The target was the bacterial small ribosomal subunit protein uS17.

Target sequence: MEEQAVQKKKSKRSFVGIVTSDKMDKTIVVSVSTKKLHRLYKKYVTRVKKCKAHDETNSAHIGDRVRIVECRPLSREKCWRLAEIIEQAK

Starting minibinder sequence: SPEVEALNRAELMRIVMNYFKEVEGLSEEEQAEVMRRFRRRMAGFRRRRDERRRRAAAEEAAHQ

Predicted starting complex, target first:
């Protein structure tokens, strides 16, 4: 029996990544490492995906390691929000 | 300058890609050393980016 049963509702995806742009007001670009199945080699290879995320307080800066969470689209291109700054790059 | 910003983006992405490859499969303790190296590389990148921008701005001013 899985007693891991903290009954948390899991409705949204999250990713950990590195902030690669912070020049937009209240918006960061987070680069996330993902795996993609290579069609010819039948192997997973590492790819980088860029996600625009909302940063209401402009808290995250280039190089920070952050967690972003999927949210309702705030604009056509922005459907993530900053959930946590894990490590500042200082 | 679009050329300077392209260089800056390319260098940044190279540093970030290296970080992702280095942390792959490591424990949190092992990742700490990789993060320290990443911070040093980011500090160097920020200095080079700022210098490139200053140089481009000076060249633009000289042509006015």
């Amino acid at each position: 029996m899985e007693e891991q049963a903290v009954q948390k509702k899991k409705s949204k995806r999250s990713f950990v990544g590195i902030v690669t742009s912070d020049k937009m007001d209240k918006t960061i670009v987070v680069s996330v490492s993902t795996k993609k199945l290579h069609r010819l080699y039948k192997k997973y290879v590492t790819r980088v995906k860029k996600c625009k995320a909302h940063d209401e307080t402009n808290s995250a800066h280039i190089g920070d390691r952050v967690r972003i969470v999927e949210c309702r689209p705030l604009s056509r291109e922005k459907c993530w929000r900053l959930a946590e700054i894990i490590e500042q790059a200082k | 300058s679009p050329e300077v910003e392209a260089l800056n983006r390319a260098e940044l992405m190279r540093i970030v890609m290296n970080y992702f490859k280095e942390v792959e499969g490591l424990s949190e303790e092992e990742q700490a050393e990789v993060m320290r190296r990443f911070r040093r590389r980011m500090a160097g990148f920020r200095r080079r980016r700022d210098e490139r921008r200053r140089r481009a701005a000076a060249e633009e001013a000289a042509h006015q």

All structures and binding effects described here were predicted by computation, and none was measured experimentally.

## Design 1: V16→Y

In the binder's first helix, V16 rested against target I18 and T20. Its mutation to tyrosine was expected to reduce affinity sharply, and the binder could no longer be placed reliably on the target. The aromatic ring was probably too large for the space that valine filled.

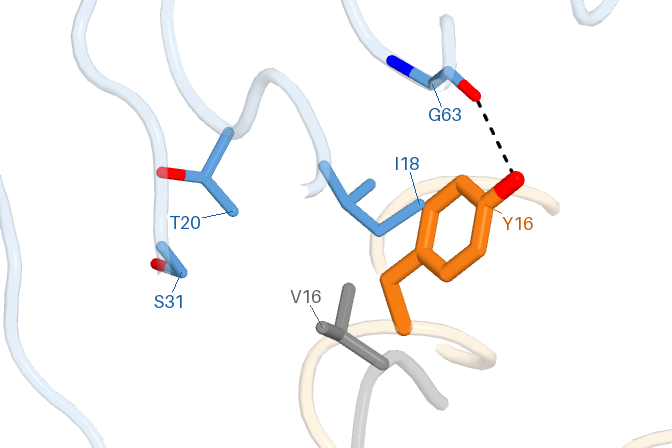
V16→Y, with the old side chain in gray, the new one in orange, and target I18, T20, S31 and G63 in blue. In every panel, a dashed line is a polar contact in that particular model; the text follows the consensus of the predictions, so the two can differ.

## Design 2: F38→M

F38, in the binder's second helix, lay against target I18 and G63. Methionine here was predicted to reduce affinity. It reached I18 but not G63, and binder M42 lost contact with target I62, suggesting that a flexible chain filled this site less well than a flat ring.

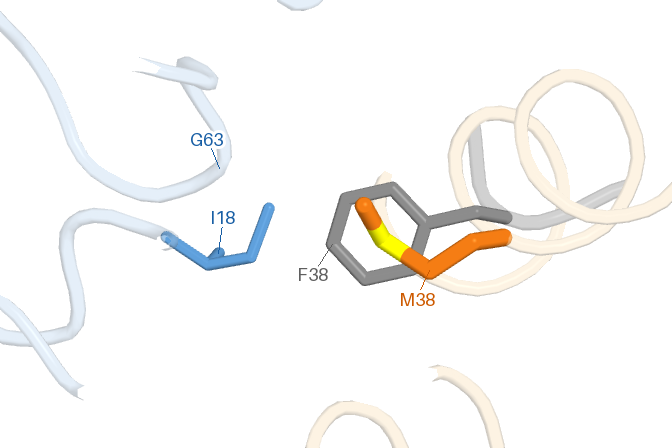
F38→M beside target I18 and G63.

## Design 3: F38→Q

The same binder ring, over target I18 and G63, was next replaced by glutamine. Expected affinity fell steeply, and no dependable binding arrangement emerged. A polar amide was probably a poor partner for this nonpolar patch.

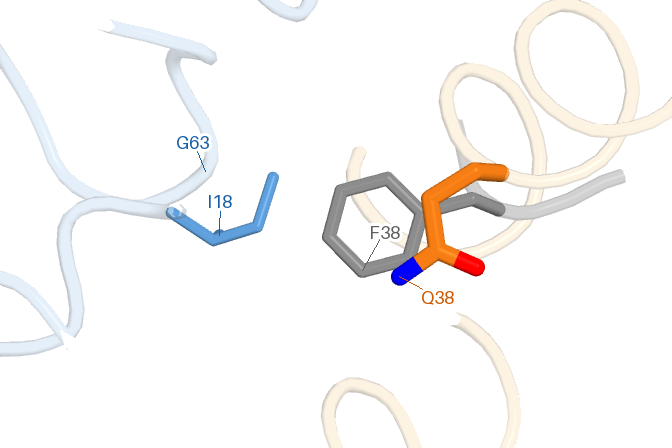
F38→Q with target I18 and G63.

## Design 4: R46→E

Binder R46, in the second helix, only grazed target I62 and K90. Reversing its charge left predicted affinity about the same. E46 formed a salt bridge with K90, while binder V16 lost contact with target T20. These changes may have cancelled, or the ion pair may have been worth little in water.

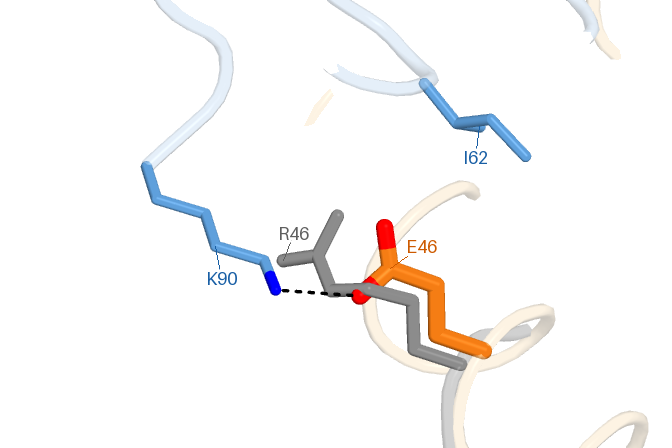
R46→E with target I62 and K90.

## Design 5: Q31→R

Arginine replaced Q31, a second-helix binder residue in marginal contact with target R65. No appreciable change in affinity was expected. The mutation brought positive charges close together, but such long side chains could presumably adjust to limit repulsion.

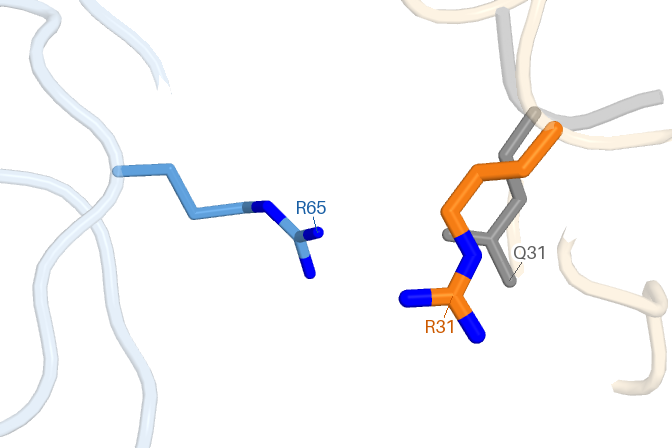
Q31→R near target R65.

## Design 6: E3→A

Near the start of the binder's first helix, E3 had no persistent contact with the target. Alanine was predicted to leave affinity essentially unchanged. It too stayed clear of the target, consistent with a position outside the interface.

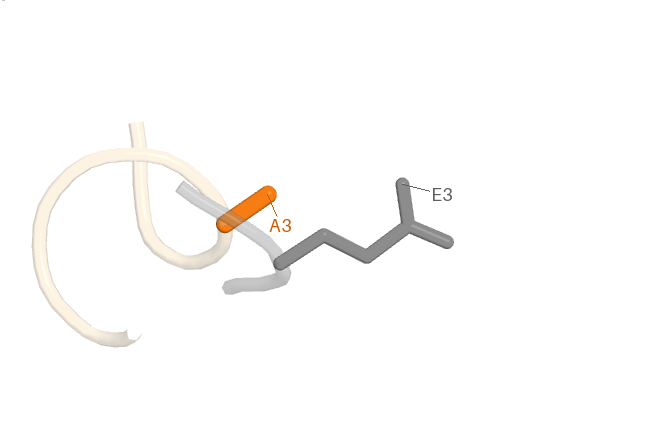
E3→A, with no target residue near enough to be shown.

## Design 7: V16→N

Binder V16, which met target I18 and T20 from the first helix, was mutated to asparagine. A large loss of affinity was predicted, and the bound arrangement became uncertain. Since asparagine is close to valine in size, this result and that for tyrosine suggested a need for a side chain both compact and nonpolar.

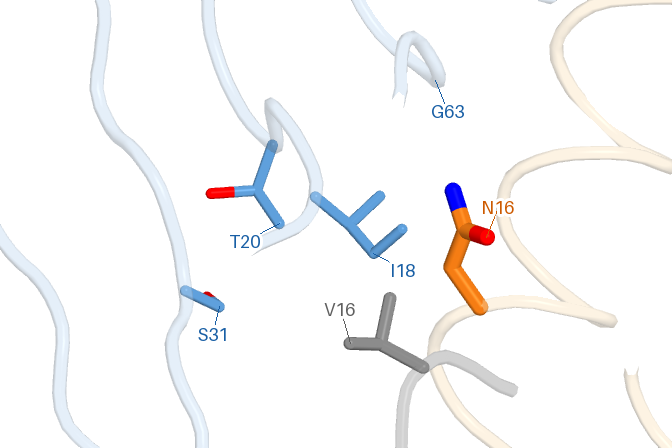
V16→N among target I18, T20, S31 and G63.

## Design 8: M42→Y

M42 on the binder's second helix covered target I62 and G63. Tyrosine was expected to reduce affinity greatly. No reliable complex was obtained, perhaps because a rigid, hydroxyl-bearing ring could not follow the surface as methionine did.

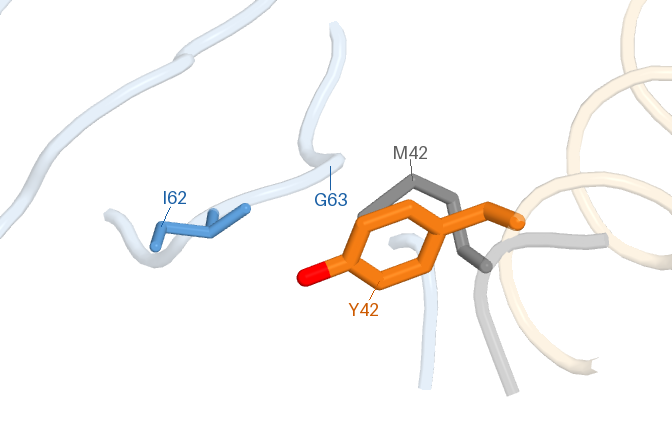
M42→Y beside target I62 and G63.

## Design 9: R9→Q

R9, in the binder's first helix, made no lasting target contact. Glutamine was expected to enhance affinity, and it became the first mutation retained in the parent sequence. Q9 only brushed target T20 and K50, which hardly explained the gain. Removing a positive charge near K50 may have helped.

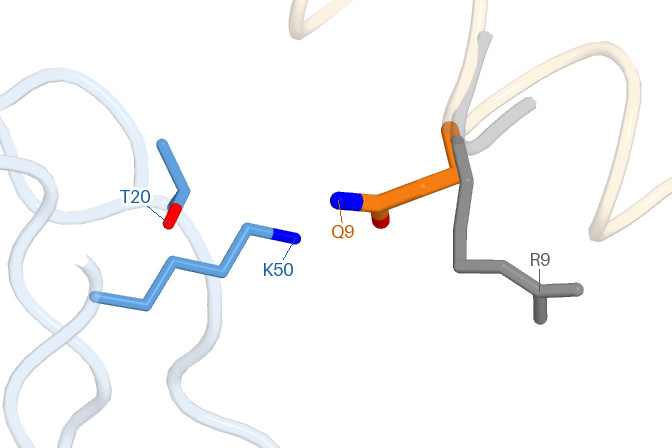
R9→Q with target T20 and K50.

## Design 10: M35→E

Binder M35 leaned on target R65 and E87 from the second helix. With glutamate, modelled affinity stayed level with the parent sequence, which kept methionine. E35 formed a salt bridge with R65 but also approached the negative E87, so attraction and repulsion probably offset each other.

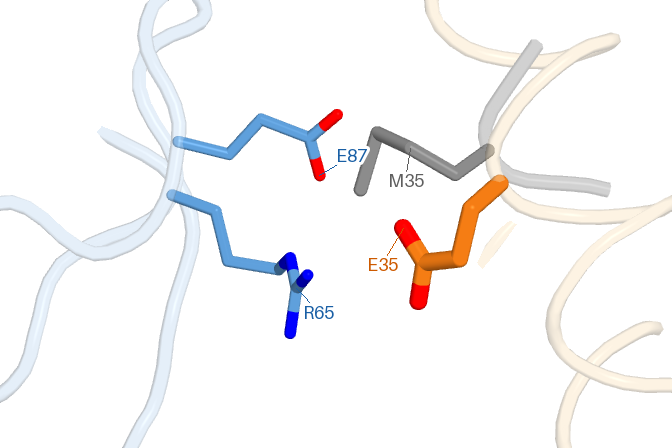
M35→E with target R65 and E87.

## Design 11: Y19→I

Y19 in the binder's first helix lay against target I18. Substituting isoleucine lowered the predicted affinity. I19 made no sustained target contact, and binder M35 parted from target E87. The shorter, branched side chain apparently lacked the reach of tyrosine.

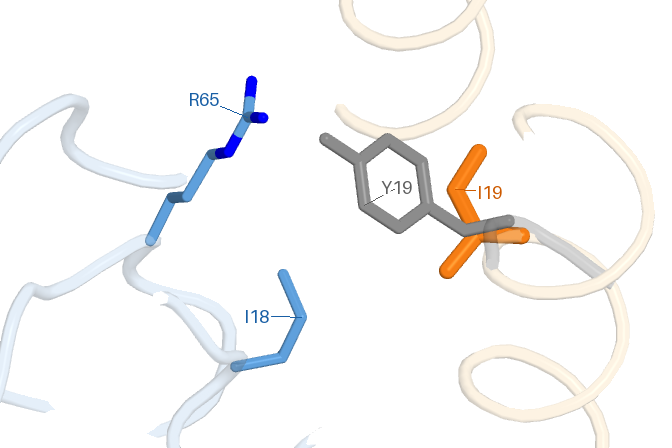
Y19→I with target I18 and R65.

## Design 12: F45→W

On the binder's second helix, F45 did not consistently touch the target. Tryptophan was predicted to enhance affinity and joined Q9 in the parent sequence. W45 settled against target I62, its larger ring system probably spanning a gap that phenylalanine could not.

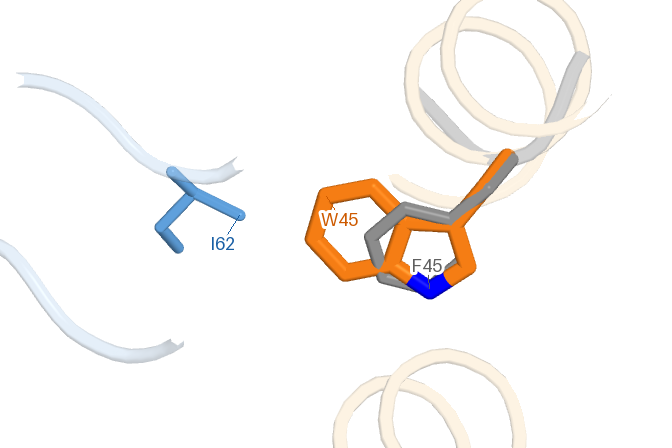
F45→W near target I62.

## Design 13: E24→D

In the loop between the binder's helices, E24 lay along target K35, formed a salt bridge with it, and hydrogen-bonded to target T46. Shortening it to aspartate was expected to be neutral for affinity. D24 kept only the salt bridge, suggesting that the other contacts were dispensable.

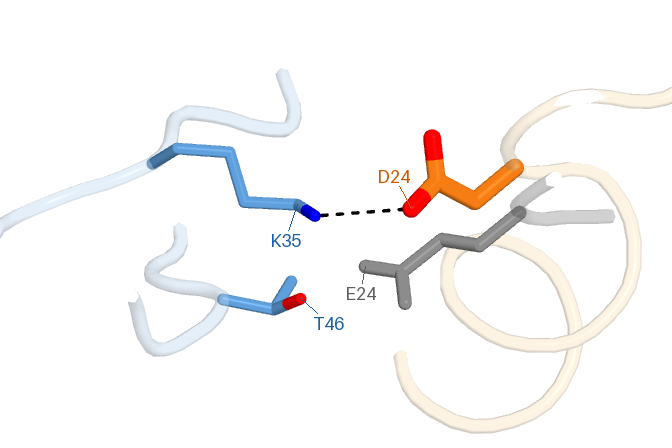
E24→D with target K35 and T46.

## Design 14: F38→D

In the current parent sequence, second-helix F38 contacted target I18. Mutation to aspartate brought a severe drop in predicted affinity. D38 failed to engage the target, although binder M35 gained contact with target R65, binder M42 met target G63, and binder R46 hydrogen-bonded to the backbone of target I62. These additions apparently could not repay the replacement of a hydrophobic ring with a short, charged group.

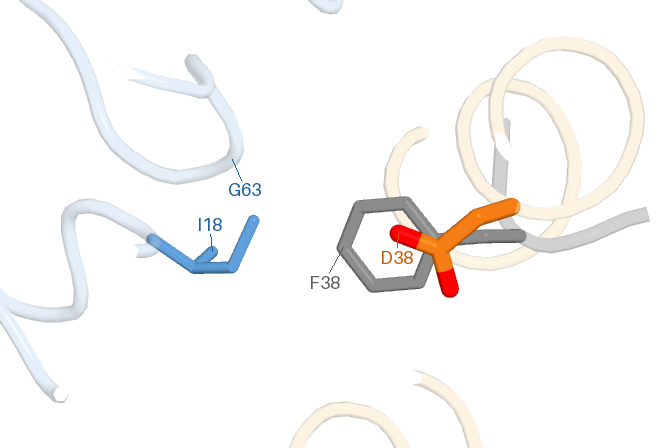
F38→D beside target I18 and G63.

## Design 15: F20→L

From the binder's first helix, F20 spread across the target's strands at I18, S31, V32, S33 and V48. Leucine was expected to reduce affinity. It preserved all of these contacts except that with I18, implying that the breadth of the ring mattered as well as its hydrophobicity.

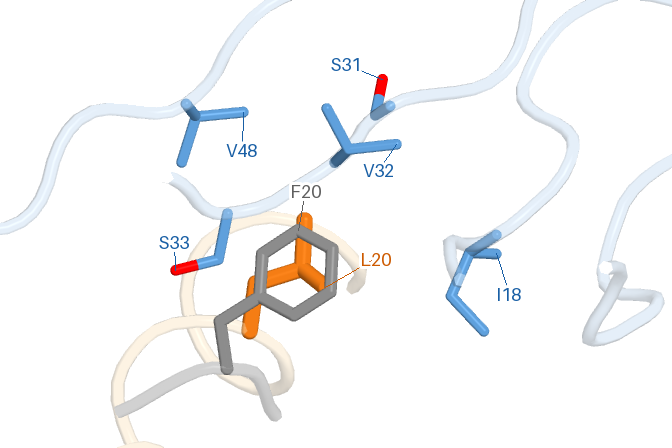
F20→L among target I18, S31, V32, S33 and V48.

## Design 16: E24→Q

Binder loop residue E24, paired with target K35 and hydrogen-bonded to target T46, was changed to glutamine. Predicted affinity scarcely moved. Q24 hydrogen-bonded to both residues, so a neutral polar group seemed able to stand in for the charge.

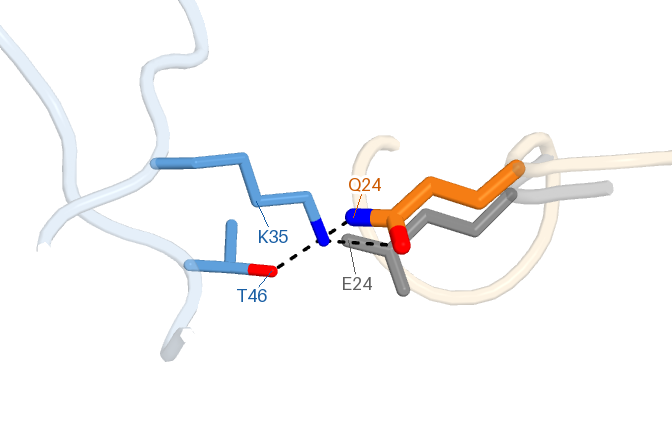
E24→Q with target K35 and T46.

## Design 17: W45→I

Isoleucine replaced binder W45, which rested on target I62 from the second helix. A reduction in affinity was predicted, and tryptophan stayed. I45 merely skimmed I62, binder L12 lost its contact there, and binder E24 no longer lay along target K35. New contacts from binder M42 to target G63 and from binder R46 to target H61 and I62 did not compensate. Like phenylalanine, isoleucine was probably too short to cover I62.

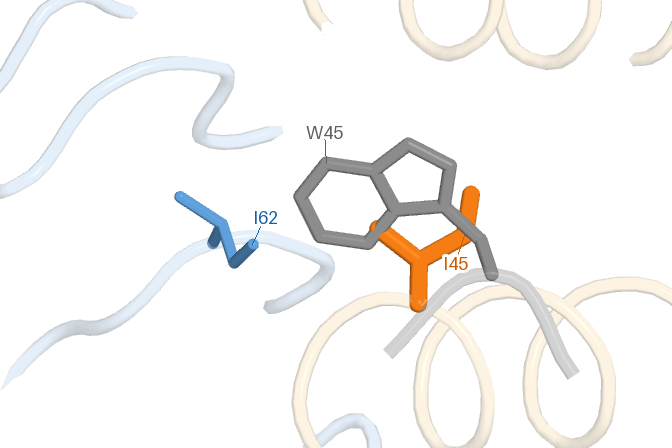
W45→I near target I62.

## Design 18: M35→W

In the parent sequence at this stage, second-helix M35 touched target E87. Tryptophan was expected to enhance affinity and was retained. W35 lay against both R65 and E87 of the target, and binder F38 regained target G63. Binder R39 exchanged a salt bridge with E87 for hydrogen bonds to the target backbone at A89 and K90. The broad, uncharged ring probably covered the oppositely charged pair without repelling either member.

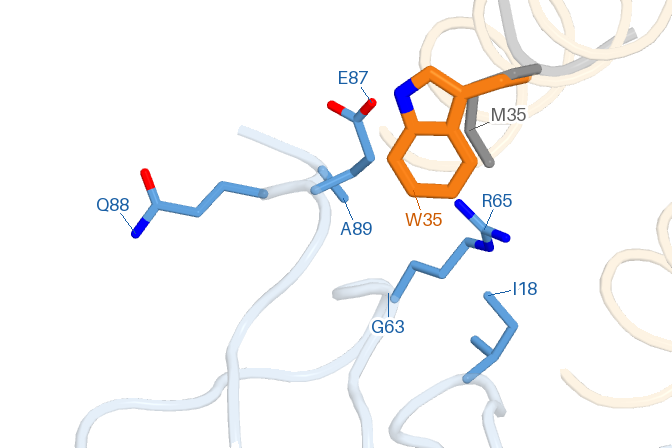
M35→W with target I18, G63, R65, E87, Q88 and A89.

## The final design and the preferences of uS17

The best design combined R9→Q, F45→W and M35→W. Its interface was modelled with confidence, and its expected affinity was far above that of the starting sequence.

Final sequence: SPEVEALNQAELMRIVMNYFKEVEGLSEEEQAEVWRRFRRRMAGWRRRRDERRRRAAAEEAAHQ

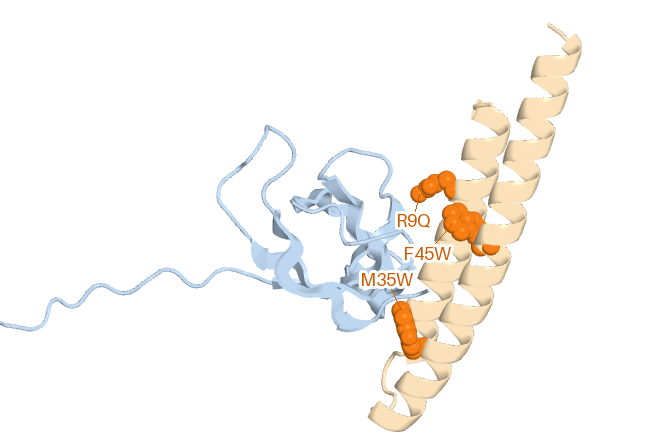
The final complex, with the target in pale blue, the binder in pale orange, and side chains that differ from the start as orange spheres.

The predictions favored a hydrophobic binder face covering target I18, T20, V48, I62 and G63. Around I18, they preferred compact, nonpolar valine at binder position 16 and aromatic rings at 19, 20 and 38. Over I62, they preferred flexible methionine at binder position 42 and the reach of tryptophan at 45. Binder L12, M13 and M17 completed this face but were never varied.

Near the target's charged residues, the predictions favored tryptophan at binder position 35, across target R65 and E87, and glutamine over arginine at binder position 9, near target K50. Binder position 24 accepted glutamate, aspartate or glutamine as a polar partner for target K35, while new salt bridges from binder positions 35 and 46 brought no clear benefit. The changes most strongly disfavored in the binder were bulky or polar residues at 16, polar or charged residues at 38, and tyrosine at 42. Replacing the rings at 19, 20, 38 or 45 with smaller nonpolar side chains also reduced predicted affinity, though less severely.